Designing a nanobody against GroES

The binder covers a patch of beta strands and adjoining loops on the co-chaperonin GroES from Clostridiales Family XVII, Incertae Sedis. All the structures and outcomes here are model predictions, and none comes from an experiment.

Target sequence: MELRPLSDHVIIKPIVEEKTVAGIVLPDTAHDQLGRGEVVAVGSGRLLENGTRAQLEVHVGEVVLYAADAGMKVRLENQDYLLLRESDIMAVMAPAKVPA

Starting nanobody: QVQLAESGGGLVQPGGSLRLSCSASGGISSIALMGWYRQAPGKQRELVASIAMLLTSATNYADSVKGRFTISRDNVEKRVYLEMNNLKPEDTAVYYCNARVFGIDYWGQGTQVTVSS

Backbone model:
Amino acid sequence: MELRPLSDHVIIKPIVEEKTVAGIVLPDTAHDQLGRGEVVAVGSGRLLENGTRAQLEVHVGEVVLYAADAGMKVRLENQDYLLLRESDIMAVMAPAKVPA
Amino acid sequence: QVQLAESGGGLVQPGGSLRLSCSASGGISSIALMGWYRQAPGKQRELVASIAMLLTSATNYADSVKGRFTISRDNVEKRVYLEMNNLKPEDTAVYYCNARVFGIDYWGQGTQVTVSS
């Protein structure tokens, strides 16, 4: 089954366990305001007035921080996904670096 | 966690074709992206092609291989393939299978592709 996001939508797979991402330990607060997830699909971009599309800043395979409680939960094939707008994504975390 | 095994490399004349295969095992249900990278002597490892593994099969290609190489996948077997056509000497490199899971890259051992007269 395929699910293709439209416009500036992004689908992520949430990271539900607390762990170090890219060597950074994320703060644990009483009310978590940021979620973590891996981008699994991106839309074609928001259609602009000149007929072209604004390319999204995120790409499949990137780990992102997003606004907590943002987006819509989607469950497919026993896996949970979150459908977000690009504006719900606050940061892209760098991938783990290969040691020198 | 994820283990990758490549096959299909070899020696071929310019203009020839090869098909690389990569199979994934281990914790494979979480793989978001698979692809092929290559590294020639004295050069940095570079992306050749990638394919999304969840929800879509979106592909991405390096400009130098567009129109000549095709990446594809078998979701049931968790395999990816790279069809390489019209090979050129500059395609000579070790080709590595890659899988990305939550921002962590896993790599195969690499397979040598040599394009020479």
């Amino acid at each position: 089954m395929e699910l293709r996001p439209l416009s500036d939508h992004v689908i992520i797979k949430p990271i539900v366990e607390e762990k170090t991402v890219a060597g950074i330990v994320l703060p644990d607060t009483a009310h978590d305001q940021l979620g973590r997830g891996e981008v699994v699909a991106v839309g074609s971009g928001r259609l602009l007035e000149n007929g072209t599309r604004a390319q999204l800043e995120v790409h499949v395979g990137e780990v992102v921080l997003y606004a907590a409680d943002a987006g819509m939960k989607v469950r497919l094939e026993n896996q949970d996904y979150l459908l977000l707008r690009e504006s719900d994504i606050m940061a892209v975390m760098a991938p783990a670096k290969v040691p020198a | 966690q994820v283990q990758l095994a490549e096959s299909g490399g070899g020696l071929v004349q310019p203009g020839g074709s090869l098909r690389l295969s990569c199979s994934a095992s281990g914790g494979i249900s979480s793989i978001a992206l698979m692809g092929w990278y290559r590294q020639a002597p004295g050069k940095q490892r570079e992306l050749v092609a990638s394919i999304a593994m969840l929800l879509t099969s979106a592909t991405n290609y390096a400009d130098s291989v567009k129109g000549r190489f095709t990446i594809s996948r078998d979701n049931v077997e968790k395999r990816v393939y790279l069809e390489m056509n019209n090979l050129k000497p500059e395609d000579t490199a070790v080709y590595y299978c890659n899988a990305r899971v939550f921002g962590i890259d896993y790599w195969g051992q690499g397979t040598q592709v040599t394009v020479s007269s």

Residues are numbered sequentially along each chain, with no antibody numbering scheme. Each round mutates the working design, the best binder so far, and is judged against it.

Problem: What happens when the binder's CDR3 takes the mutation G103D?

Solution: Computed binding goes down sharply. The glycine backbone hydrogen-bonds to target E38, whereas the aspartate variant cannot be placed reliably on the target. An added side chain may crowd this spot, and an acid may be repelled by E38. Glycine stays.

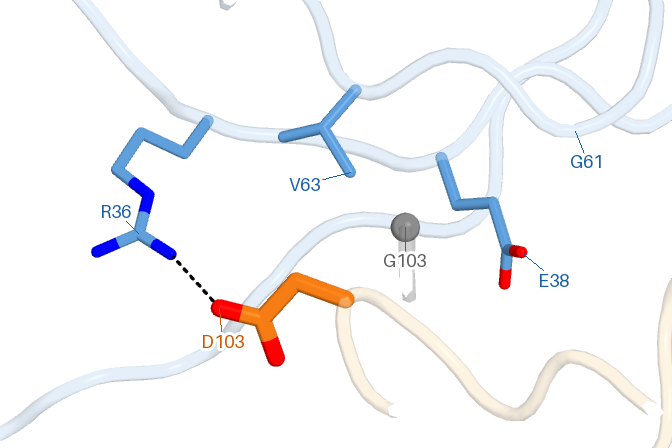
G103D near target R36, E38, G61 and V63, with the old side chain in gray, the new one in orange and target residues in blue. These views use one predicted model apiece and draw its polar contacts as dashes; some don't hold up in repeat predictions, and the text doesn't count them.

Problem: How does the binder fare with S29Y in CDR1?

Solution: The mutation is predicted to be tolerated, without benefit. Serine only grazes target K13, and the tyrosine ring finds no lasting partner, so it is not kept.

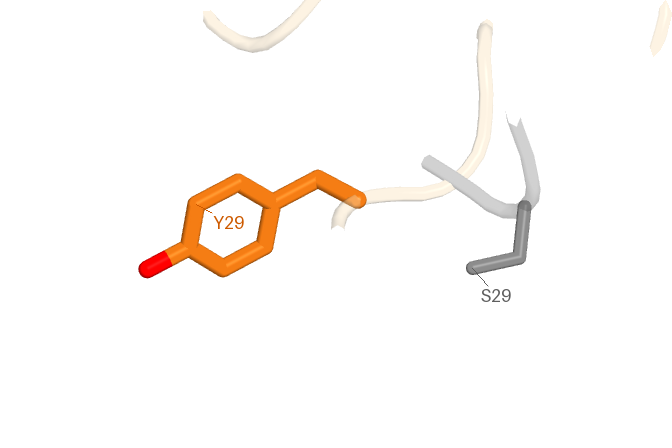
S29Y, with no target residue near enough to draw.

Problem: What about a positive charge there, S29K?

Solution: Computed binding hardly moves. A faint contact with target K13 gives way to a faint one with target Q79. This position seems to lie at the rim of the interface, and serine remains.

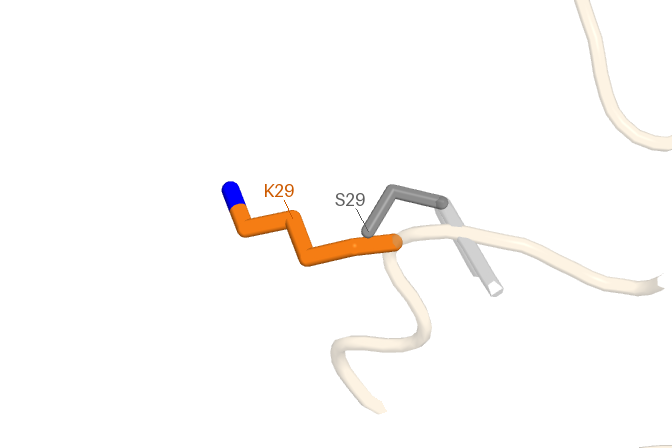
S29K, with no target residue within drawing range.

Problem: What does A52L do in CDR2?

Solution: It is predicted to be severely damaging. Alanine just brushes target V60, and with leucine no dependable complex emerges. A light contact need not mean spare room, and the larger side chain probably does not fit. Alanine is retained.

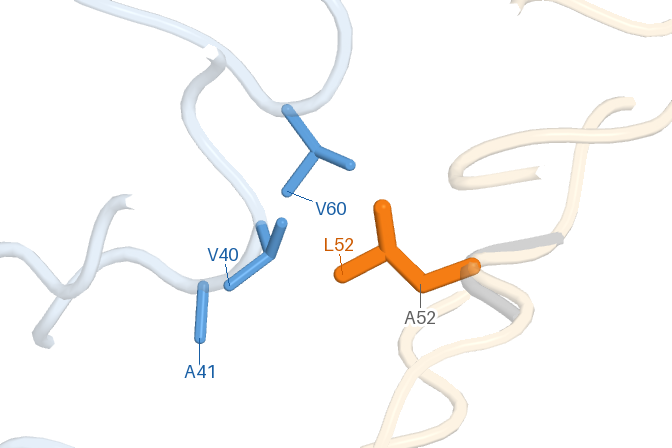
A52L beside target V40, A41 and V60.

Problem: And L54W, in the same loop?

Solution: This variant is expected to be a much weaker binder. Leucine rests against target V40, a natural pairing of aliphatic side chains, while tryptophan leaves the binding mode uncertain. Its rigid double ring may be too bulky, and it is dropped.

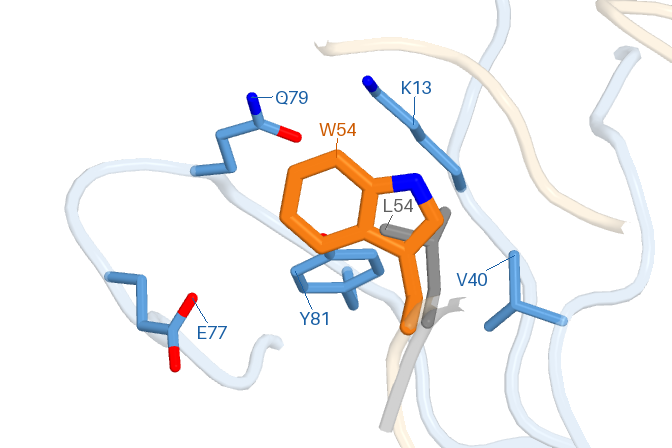
L54W among target K13, V40, E77, Q79 and Y81.

Problem: What follows from V101S in CDR3?

Solution: Predicted affinity is essentially unchanged. Both side chains barely reach target E38. Binder F102 loses its packing on target K13 and binder G103 its hydrogen bond to E38, at no evident net cost. Valine stays.

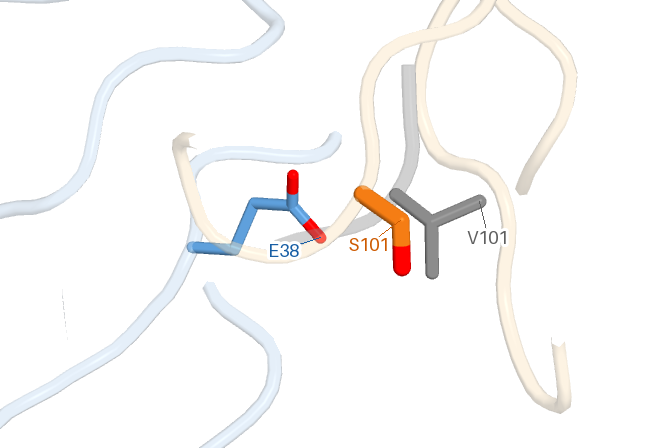
V101S next to target E38.

Problem: How does D105M, further along CDR3, compare?

Solution: It is predicted to boost binding. Aspartate has no stable partner, but methionine lies against A96 and V98 in the target's C-terminal tail. In the binder's framework, Y37 now packs against V98 too, and Q39 hydrogen-bonds to the backbone of target A100. Replacing a charge with a flexible, greasy chain plausibly gives the tail somewhere to settle. D105M enters the working design.

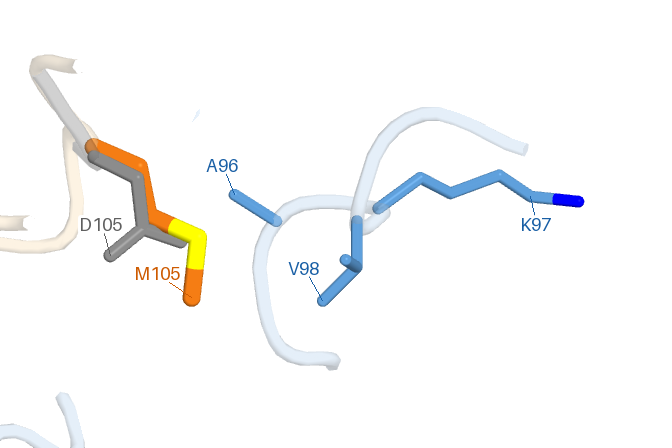
D105M with target A96, K97 and V98.

Problem: What is the joint effect of S30P and L33I in CDR1, L55I in CDR2 and V101L in CDR3?

Solution: Together they are expected to reduce affinity greatly, and no trustworthy pose remains. Beforehand, binder L33 sits on target V60, and binder L55 nestles among target L3, I11, V40 and Y81 while pairing backbones with L3. Binder S30 and V101 make only glancing contacts. Proline or beta branching could distort the loops, but no single mutation can be blamed. All are discarded.

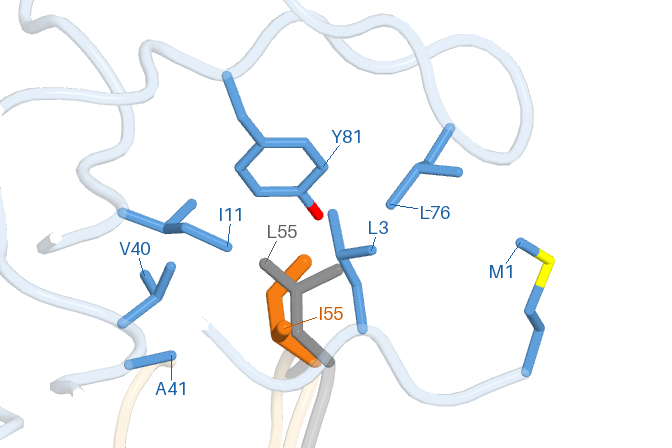
L55I, one of this round's mutations, among target L3, I11, V40, A41, L76 and Y81.

Problem: What if L33I comes with A52T, L54W and L55F in CDR2?

Solution: Computed binding falls steeply. The original residues cover the target's hydrophobic surface from V60 across V40 to L3, and the variant has no well-defined placement. L54W is predicted to be damaging alone and may suffice to explain this, so we learn little about its companions. The set is not adopted.

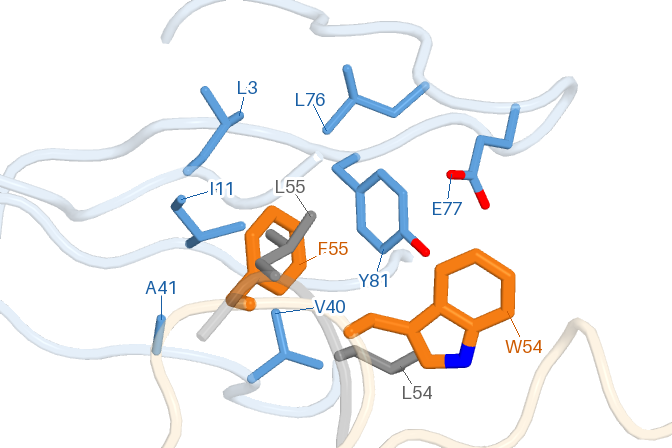
L55F and L54W near target L3, I11, V40, L76 and Y81.

Problem: Does A52L behave differently now that the binder carries M105?

Solution: No, it is again predicted to diminish binding drastically. Alanine lightly touches target V40 and V60, and leucine once more leaves the complex unresolved. The repeat supports the idea of a tight space, and alanine stays.

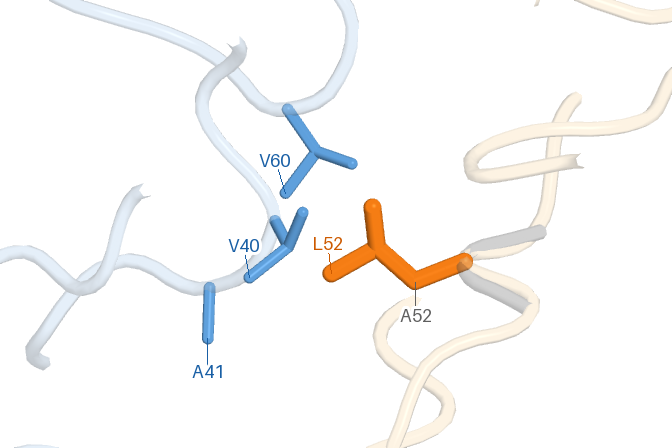
A52L in the M105 background, beside target V40, A41 and V60.

Problem: What comes of combining S29T, L55F, R100H and F102L across the three CDRs?

Solution: The combination is predicted to be advantageous. Binder F55 gives up the backbone pairing with target L3 but keeps leucine's packing partners and adds target A41 and L76, suggesting that the ring fills this hydrophobic pocket more fully. Binder H100 lies against target G61, as arginine did, and also hydrogen-bonds to its backbone. Binder A52 and L54 gain packing on target V60 and Y81, respectively.

There are losses too. Binder L102 keeps target K13 and the backbone bond to E38, but not phenylalanine's packing on I15 and E38. Binder T29 only skims target Q79, where serine had formed a backbone hydrogen bond. At the target's tail, binder Q39 loses A100 and binder M105 loses V98. The credit cannot be divided, and all four mutations are carried forward.

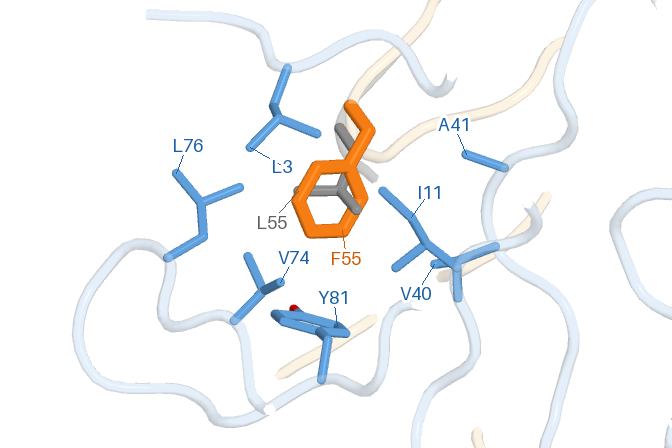
L55F amid target L3, I11, V40, A41, V74, L76 and Y81.

Problem: What does I104K do in CDR3?

Solution: It is predicted to be neutral. Neither side chain holds on to the target, and a new hydrogen bond from binder S30 to target Y81 brings no clear gain. Isoleucine remains.

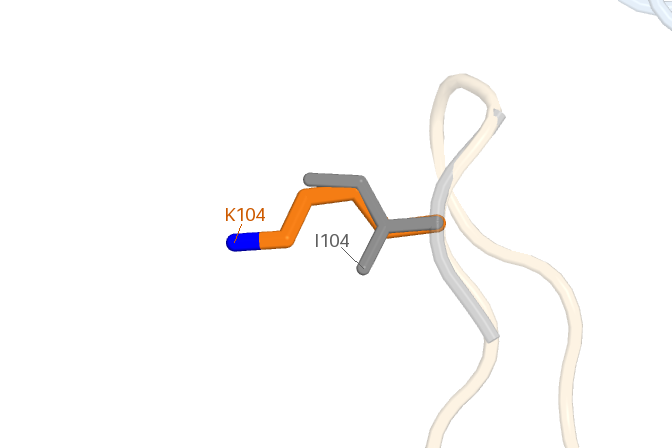
I104K, with no target residue close enough to show.

Problem: How do T29I and S30R in CDR1 fare alongside L54P and F55L in CDR2?

Solution: We expect a far weaker binder, with no credible pose. Binder T29 and S30 make only slight contacts, but L54 packs against target V40 and Y81, and F55 occupies the pocket. Leucine served at position 55 earlier, so proline disrupting CDR2 is a likelier cause, though untested alone. None is kept.

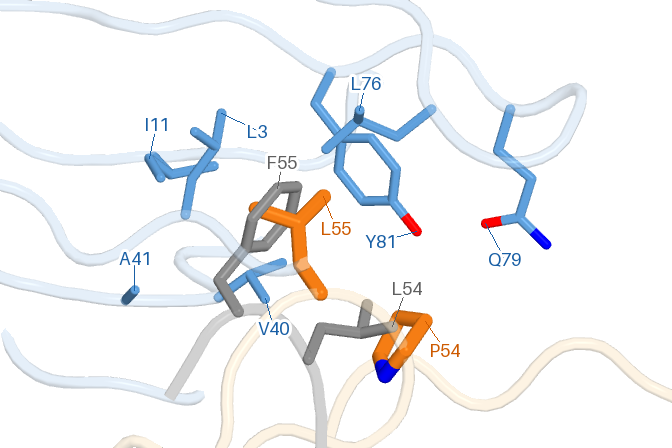
F55L and L54P near target L3, I11, V40, L76 and Y81.

Problem: What is the effect of T56Y in CDR2?

Solution: Computed binding stays about level. Tyrosine leans on target R4 as threonine does and adds a backbone-to-backbone hydrogen bond with target L3, while binder F55 reaches target V74. Extra contacts do not guarantee a gain, and threonine stays.

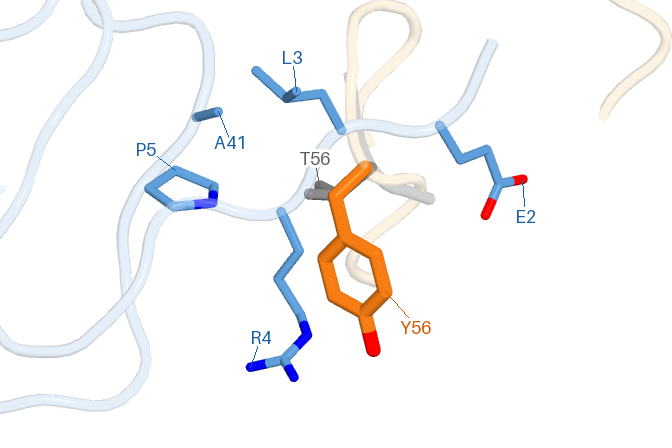
T56Y alongside target E2, L3, R4, P5 and A41.

Problem: What happens with V101R in CDR3?

Solution: It is expected to enhance affinity. Like valine, arginine only grazes target E38, with no salt bridge. Elsewhere, binder S30 gains packing on target K13 and a hydrogen bond to target Y81. That bond also appears with I104K without benefit, so the contacts explain little; longer-range attraction to E38 is one possibility. R101 joins the working design.

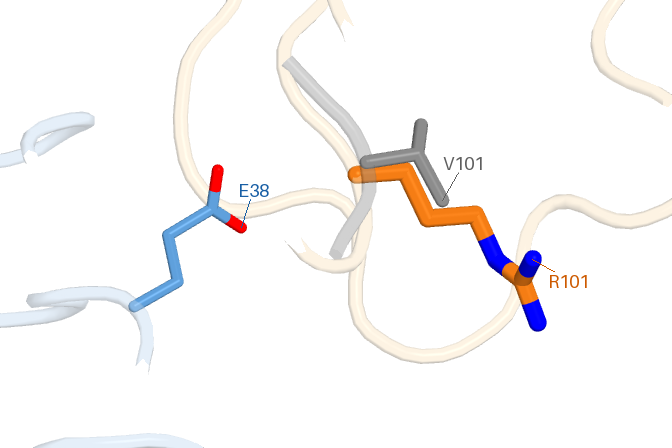
V101R next to target E38.

Problem: How does G103E play out in CDR3?

Solution: Computed binding goes down. Glutamate preserves the backbone bond to target E38, packs against target I15 and forms a salt bridge with target R36, while binder F55 pairs backbones with target L3. These gains do not explain the result. As with aspartate, lost glycine flexibility or an acid near E38 may be the cost. Glycine stays.

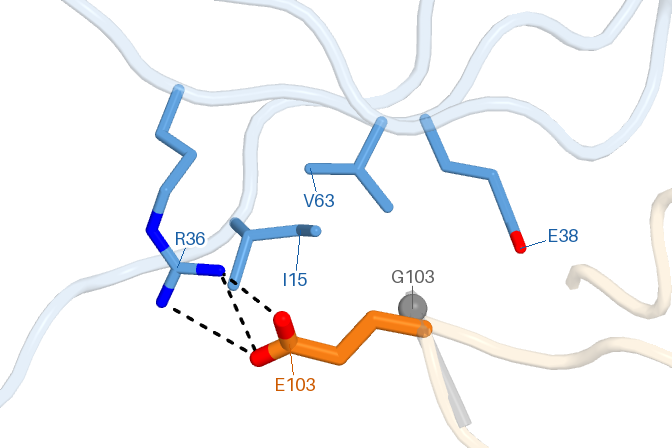
G103E with target I15, R36, E38 and V63.

Problem: What does A32V do in CDR1?

Solution: It is predicted to be strongly damaging. Valine meets target E38 and V40 just as alanine does, but the surroundings shift. Binder S30 trades target K13 and Y81 for a hydrogen bond to Q79, and binder A52 leaves target V60, although binder F55 gains the backbone bond to target L3. The branched side chain may wedge the loops out of position. Alanine is retained.

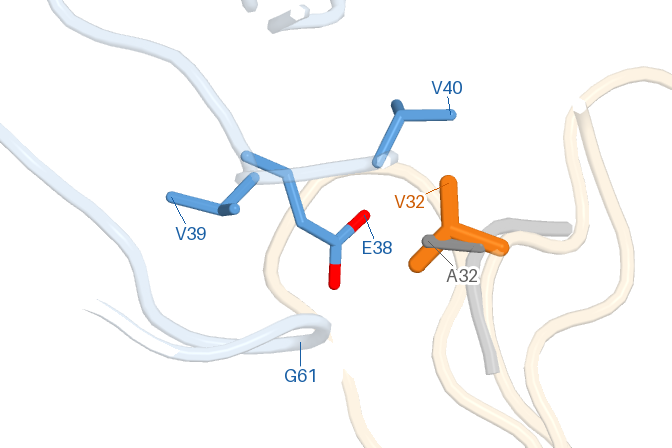
A32V against target E38, V39, V40 and G61.

The best design overall carries S29T, L55F, R100H, V101R, F102L and D105M. It is expected to be a much stronger binder than the start, and its interface is modelled with confidence.

Final nanobody: QVQLAESGGGLVQPGGSLRLSCSASGGITSIALMGWYRQAPGKQRELVASIAMLFTSATNYADSVKGRFTISRDNVEKRVYLEMNNLKPEDTAVYYCNAHRLGIMYWGQGTQVTVSS

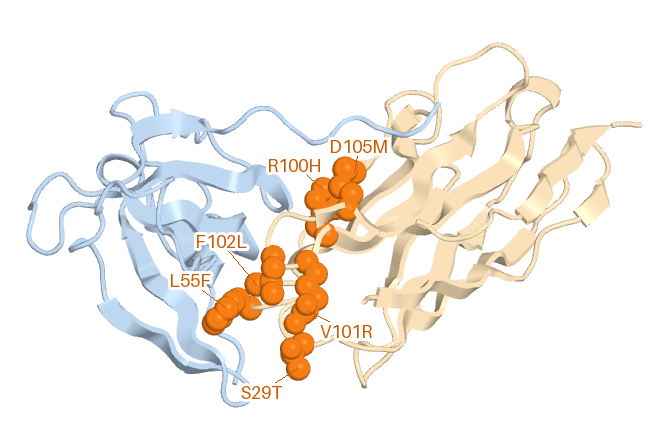
The final complex, with the target in pale blue, the binder in pale orange and the side chains that differ from the start as orange spheres.

What does this target want? The predictions favor hydrophobic side chains in CDR2: leucine at binder position 54, and phenylalanine at 55 in the pocket of target L3, I11, V40, V74, L76 and Y81, though that ring's benefit is seen only in combination. They favor small alanines at binder positions 32 and 52, with binder L33 covering target V60.

In CDR3, the favored design has H100 bonded to the backbone of target G61, arginine at 101, and the backbones of L102 and G103 bonded to target E38. Methionine at 105 joins framework Y37, R45 and W107 in holding the target's tail. Binder positions 29, 56 and 104 appear more forgiving. The predictions argue against enlarging the binder's A32 or A52, putting tryptophan at 54, or placing an acid at 103.